Editing a nanobody against a Peptococcus simiae thioredoxin family protein

The surface covered by this nanobody, on a thioredoxin family protein from Peptococcus simiae, had three parts: an acidic loop near the N-terminus, a helical stretch, and a strand with the loop leading into it. Hydrophobic side chains lay between them. All structures and binding changes described here came from computer prediction, with nothing measured.

Target sequence: METVAFSEDYLEGTVLLFFAGEDCGLCNGMRMKTERVLADRDLRLMEVDLAAVPQLRGTFGVFSFPTLLLLQDGRELVRTAGFFDFGPLEKTLDALGL

Starting nanobody: QVQLQESGGGLVQPGGSLRLSCTASESIANMLRVGWYRQISGKERELVARISMVTDKKDYSDSVKGRFTITRDNTKNTVYLQMNSLKRGDTAVYYCNARLFRAGRIGDIWGQGTQVTVSS

Residues are numbered sequentially along each chain, without an antibody numbering scheme. The nanobody's CDR1 lay against the target's helix and Leu11, CDR2 reached the helix and the loop around Glu8, and CDR3 ran alongside target residues Gly74 to Glu76. Each variant was built from and compared with the template, meaning the best design so far, initially the starting nanobody. Edited positions always belong to the binder.

The first variant was L32K+G104N. Leu32 in CDR1 rested against the target's Leu11, Thr59 and Phe60, while Gly104 in CDR3 shared a backbone hydrogen bond with target Glu76. The pair was predicted to destabilize the complex severely, and no reliable binding arrangement emerged. Burying a charged lysine among hydrophobic groups is costly, a plausible cause, although Asn104 may have contributed.

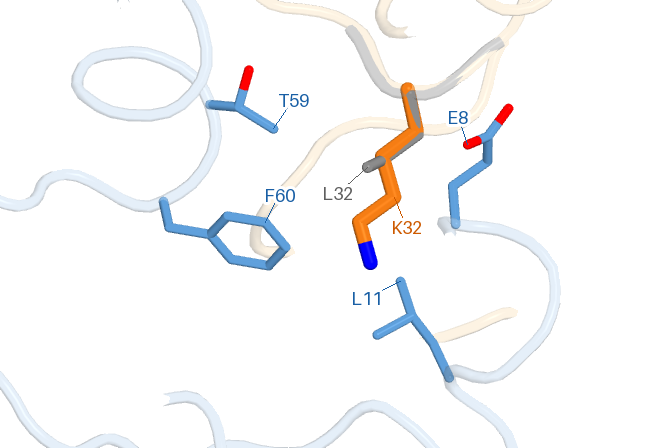
L32K laid onto the template's pose near Leu11, Thr59 and Phe60, with the old side chain gray, the new one orange and target residues blue. The close-ups each come from a single predicted structure, whose polar contacts are dashed; the discussion ignores those that don't recur across predictions.

F101N+R105K changed CDR3, where Phe101 contacted the target's Phe60, Leu71 and Glu76, and Arg105 leaned on target Arg75 despite their like charges. Binding was predicted to weaken sharply, with the nanobody's placement left uncertain. Lysine preserved the charge, whereas asparagine replaced a large nonpolar ring with a small amide, making the lost ring the likelier problem.

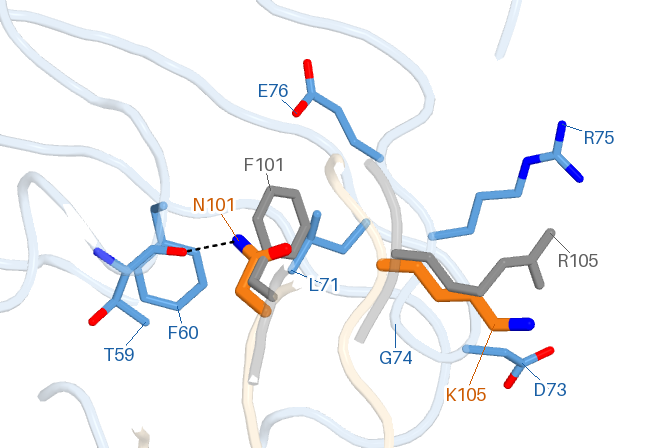
F101N+R105K with the target's Phe60, Leu71, Arg75 and Glu76.

Next came A29T+I106T. Ala29 in CDR1 only grazed the target's Gln55 and Thr59. Ile106 in CDR3 touched target Leu11 and Gly74 and formed a backbone hydrogen bond with the latter. These edits were expected to hurt badly, and the model could not settle on a pose. Threonine is branched like isoleucine but shorter and polar, so it probably suited Leu11 poorly.

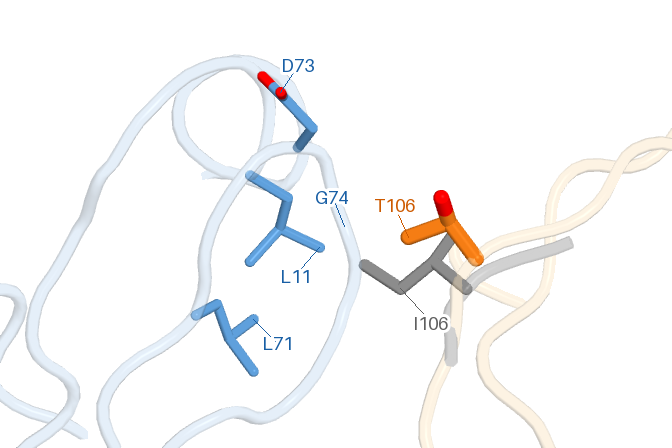
I106T beside the target's Leu11, Leu71 and Gly74.

L32M+F101W altered the two binder residues that met the target's Phe60, with Leu32 also reaching Leu11 and Phe101 reaching Leu71. The variant was predicted to destabilize the complex greatly and had no dependable pose. Both replacements were hydrophobic, which suggests that shape mattered too: methionine is more flexible than leucine, and tryptophan needs more room than phenylalanine.

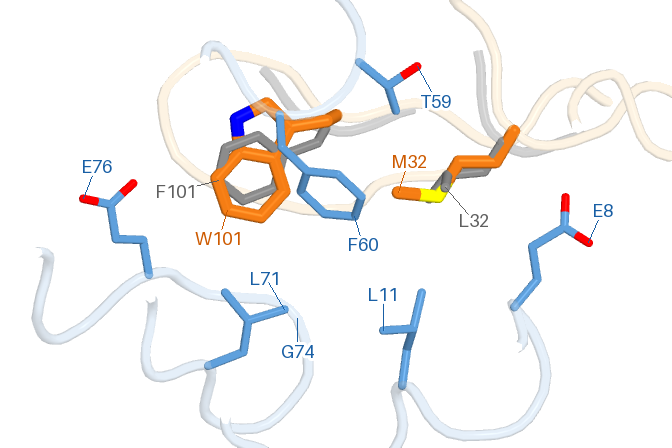
L32M+F101W among the target's Leu11, Thr59, Phe60 and Leu71.

In A29V+S52Q, the edits fell on Ala29, at the fringe of the target's helix, and Ser52 in CDR2, which hydrogen-bonded to target Glu8. The combination was predicted to strengthen binding and became the template. Val29 remained peripheral, but Gln52 lay against Glu8 and hydrogen-bonded to target Asp9. The binder's Arg33 switched its salt bridge from Asp9 to Glu8, its Lys57 paired with Asp9, and its Val54 lost contact with Glu8. Glutamine's longer reach may have organized this polar network, though neither edit was tested alone.

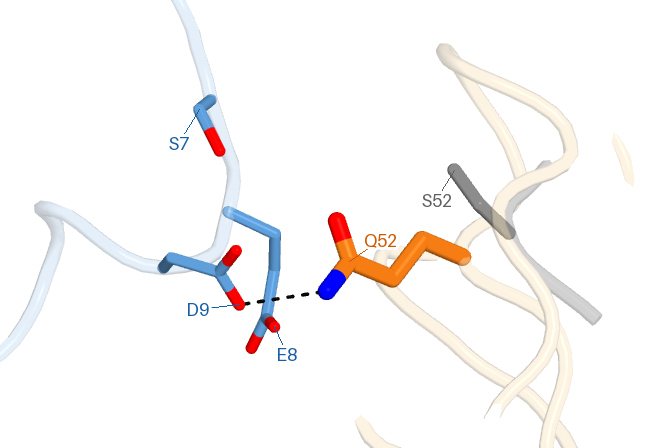
S52Q next to the target's Ser7, Glu8 and Asp9.

L32Y+R33K replaced neighbors in CDR1. Leu32 now touched the target's Glu8 as well as Leu11, Thr59 and Phe60, and Arg33 held its salt bridge to Glu8. A steep loss of binding was predicted, with no trustworthy pose. Tyrosine may have crowded the leucine's site, and lysine may not have reproduced arginine's geometry.

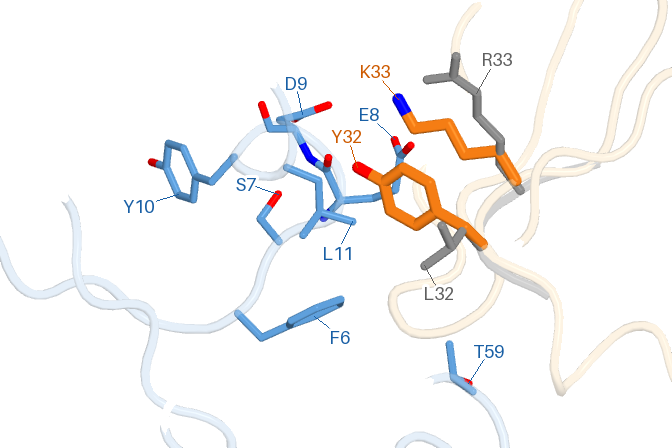
L32Y+R33K laid onto the template's pose near the target's Glu8, Asp9, Leu11 and Thr59.

V54L+I106V lengthened one hydrophobic side chain and shortened another. Val54 in CDR2 sat against the target's Phe6 and Leu56, and Ile106 against Leu11 and Gly74. This was predicted to weaken binding. Leu54 added contacts with target Val53 and Gln55, and binder Arg99 gained a salt bridge to target Glu12, but Val106 no longer reached Leu11. Binder Leu32 also lost Phe60, and the Lys57 salt bridge disappeared. Gains at the rim apparently could not offset a looser center.

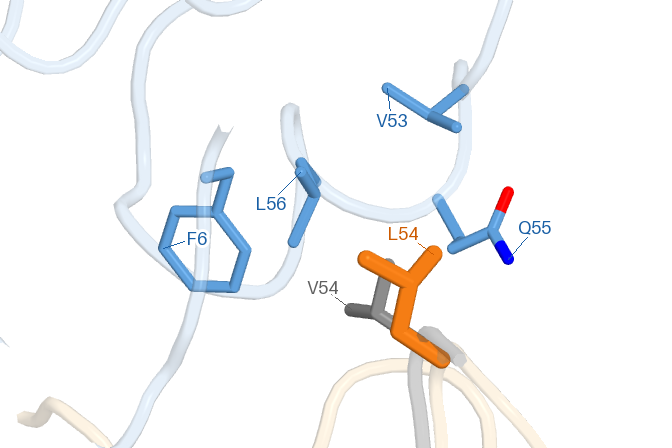
V54L with the target's Phe6, Val53, Gln55 and Leu56.

Q52H+G104V followed. Gln52 engaged the target's Glu8 and Asp9, and Gly104 bonded through its backbone to Glu76. The edits were expected to hurt considerably. Val104 kept that bond and added contact with Glu76. His52 hydrogen-bonded to Glu8, but neither it nor binder Lys57 held Asp9, and releasing that aspartate may explain the decline.

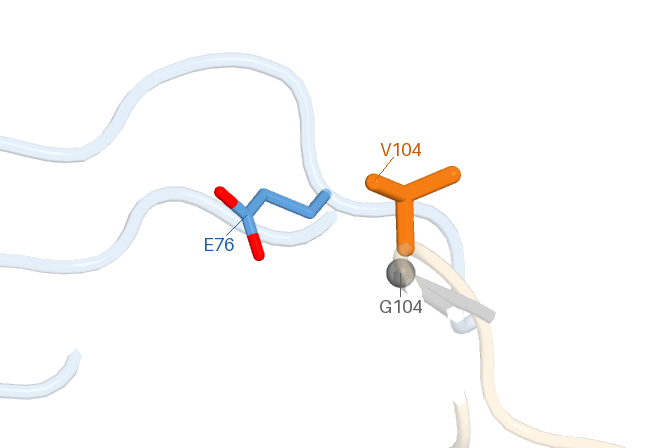
G104V beside the target's Glu76.

V29I+I106T paired an edit at Val29, which merely brushed the target's helix, with one at Ile106, the partner of target Leu11 and Gly74. The complex was predicted to be strongly destabilized. Ile29 settled against target Gln55, while Thr106 kept Gly74 but lost Leu11. Elsewhere, binder Leu32 parted from Phe60, and Gln52 from Glu8 and Asp9. As with valine, a shorter side chain at 106 seemed to leave the hydrophobic center incomplete.

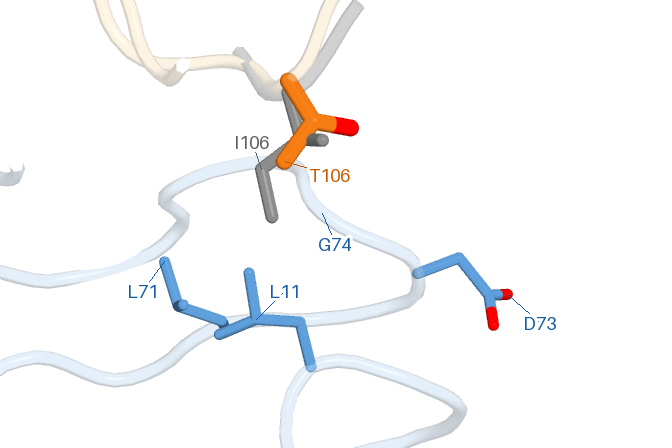
I106T near the target's Leu11, Leu71 and Gly74.

L32G+Q52S removed the side chain that met the target's Leu11, Thr59 and Phe60, and returned Gln52, the partner of Glu8 and Asp9, to serine. Predicted binding weakened drastically, and no convincing pose remained. The starting nanobody had docked with serine at 52, so the cavity left by glycine was the stronger suspect.

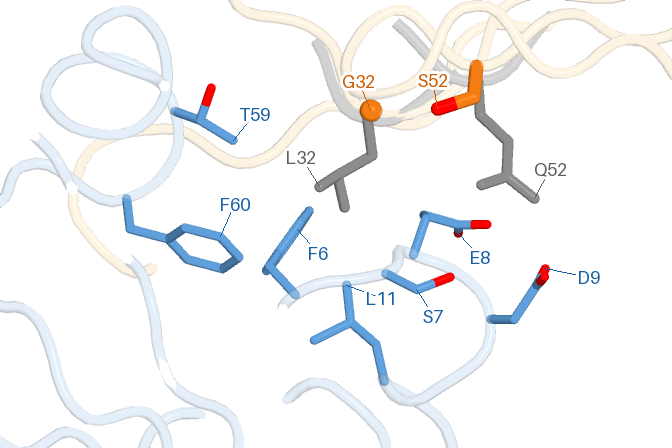
L32G+Q52S laid onto the template's pose by the target's Glu8, Asp9, Leu11 and Phe60.

N30V+G104E involved two residues that hydrogen-bonded through the backbone. Asn30 in CDR1 bonded to the target's Thr59 and touched Gly58, and Gly104 bonded to Glu76. The pair was predicted to stabilize the complex and was carried forward as the template. Val30 preserved the old contacts. Glu104 kept its bond and lay against Glu76, despite their shared charge. Target Glu8 left binder Arg33, gained hydrogen bonds to the backbone of binder Met53 and Val54, and touched Val54 again. That closer fit of CDR2 may have helped, but the contacts did not reveal which edit caused it.

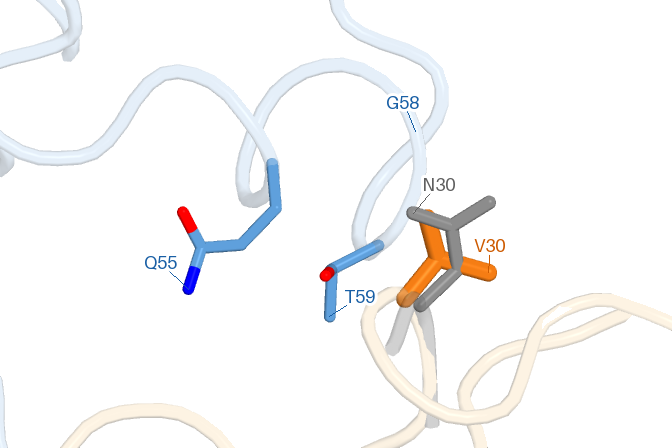
N30V against the target's Gln55, Gly58 and Thr59.

L32I+K57R made conservative swaps at Leu32, between the target's Leu11 and Phe60, and at Lys57 in CDR2, which formed a salt bridge with Asp9. They were expected to hurt severely, and the nanobody could not be placed reliably. Isoleucine branches closer to the backbone than leucine and might not fit the same space, though the bulkier arginine could also have been responsible.

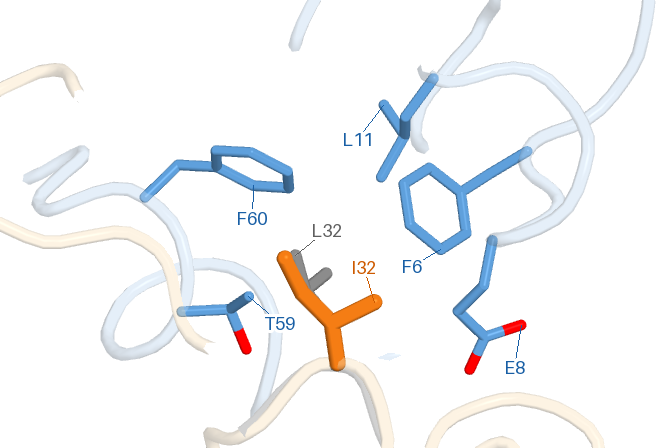
L32I laid onto the template's pose among the target's Leu11, Thr59 and Phe60.

V30P+E104D revisited Val30, on the target's Gly58 and Thr59, and Glu104, on Glu76. The variant was predicted to weaken binding. Both new residues retained their predecessors' contacts, and binder Val29 moved against Gln55, but binder Thr55 lost a hydrogen bond to target Glu8. Proline's rigidity or aspartate's shorter reach may have strained the loops, although the local contacts offered no clear explanation.

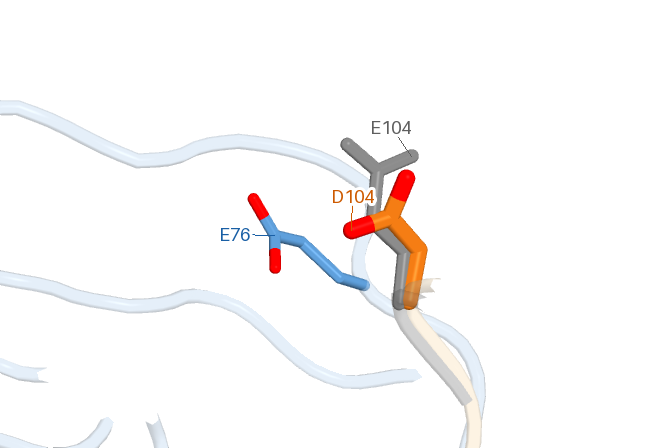
E104D next to the target's Glu76.

F101L+I106S reduced two CDR3 side chains: Phe101, which met the target's Phe60, Leu71 and Glu76, and Ile106, which met Leu11 and Gly74. The prediction was a much less stable complex, without a well-defined pose. Together the edits probably removed too much of the nonpolar surface covering the target's leucines.

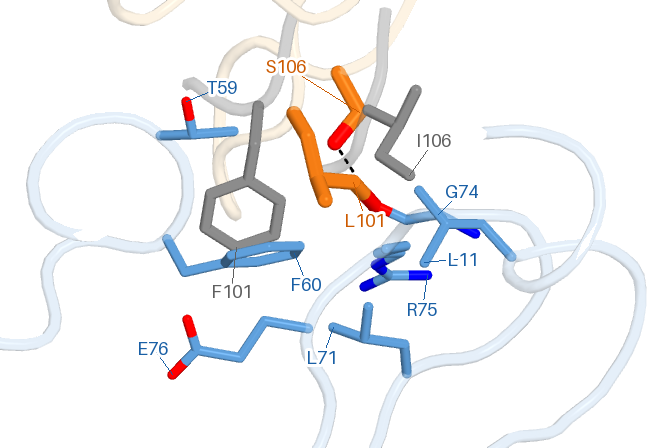
F101L+I106S with the target's Leu11, Phe60, Leu71 and Gly74.

Q52H+I106L changed Gln52, at the target's Glu8 and Asp9, along with Ile106, at Leu11 and Gly74. Binding was predicted to weaken greatly. Leu106 kept the isoleucine's contacts, whereas His52 again bonded to Glu8 in place of Asp9. Binder Arg33 regained Glu8, but Met53 and Val54 lost their backbone bonds to it, and Leu32 lost Phe60. Both histidine variants fared poorly, pointing toward position 52 without clearing Leu106.

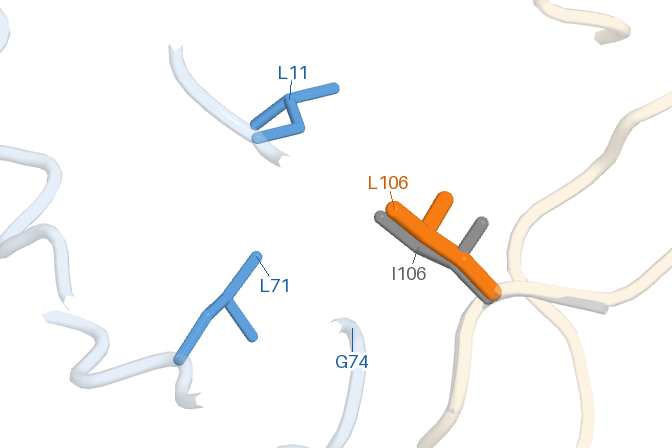
I106L beside the target's Leu11, Leu71 and Gly74.

Q52N+T55S trimmed two CDR2 residues. Gln52 hydrogen-bonded to the target's Asp9, and Thr55 to Glu8. The edits were expected to hurt a great deal. The nanobody shifted position, neither new residue kept a steady target contact, and Met53 and Val54 released Glu8. Although the amide and hydroxyl groups survived, their reach and orientation apparently no longer suited the acidic loop.

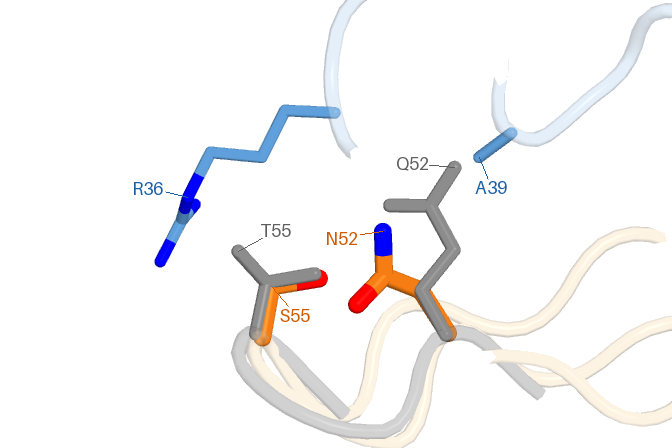
Q52N+T55S with the old binder laid onto the new pose, near the target's Arg36 and Ala39.

V30M+F101H replaced Val30, on the target's Gly58 and Thr59, and Phe101, on Phe60, Leu71 and Glu76. This was predicted to destabilize the complex heavily, leaving the pose unresolved. Histidine's smaller, more polar ring probably matched the hydrophobic patch poorly, though methionine's share was unknown.

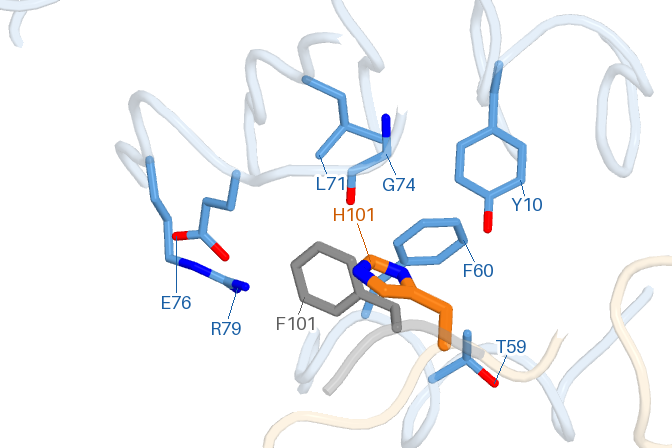
F101H among the target's Phe60, Leu71 and Glu76.

The best design overall carried A29V+N30V+S52Q+G104E. It was predicted to bind far more strongly than the starting nanobody, with a confidently modelled interface.

Final nanobody: QVQLQESGGGLVQPGGSLRLSCTASESIVVMLRVGWYRQISGKERELVARIQMVTDKKDYSDSVKGRFTITRDNTKNTVYLQMNSLKRGDTAVYYCNARLFRAERIGDIWGQGTQVTVSS

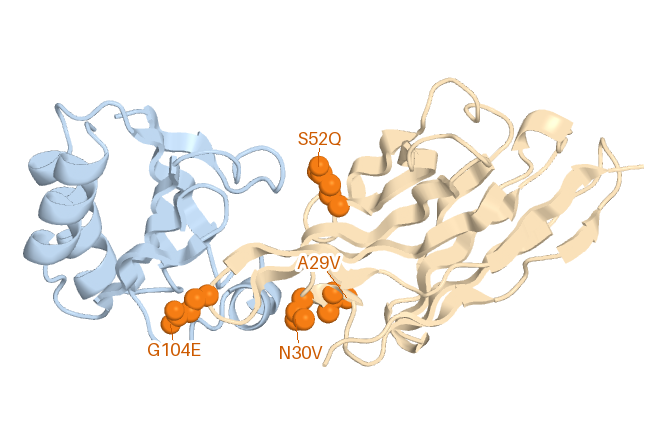
The final complex, with the target pale blue, the binder pale orange and side chains that differ from the start shown as orange spheres.

The predictions favored a closely fitted hydrophobic center: binder Leu32 against the target's Leu11, Thr59 and Phe60, Phe101 against Phe60 and Leu71, and Ile106 against Leu11. Every variant that altered one of these lost ground, even with similar side chains, although each carried a second edit.

At the target's acidic loop, the predictions favored a long, neutral hydrogen-bonding side chain and a positive charge for Asp9, supplied by binder Gln52 and Lys57. Glu8 was best met by Thr55 and the CDR2 backbone, with Val54 covering nearby Phe6 and Leu56. At the edges, the preferred design had valines beside the target's helix and backbone bonds to Thr59, Gly74 and Glu76, and it tolerated like charges at binder positions 104 and 105. The changes to avoid, on these predictions, were charge, polarity, cavities or extra bulk in the hydrophobic center, and edits that let go of Asp9.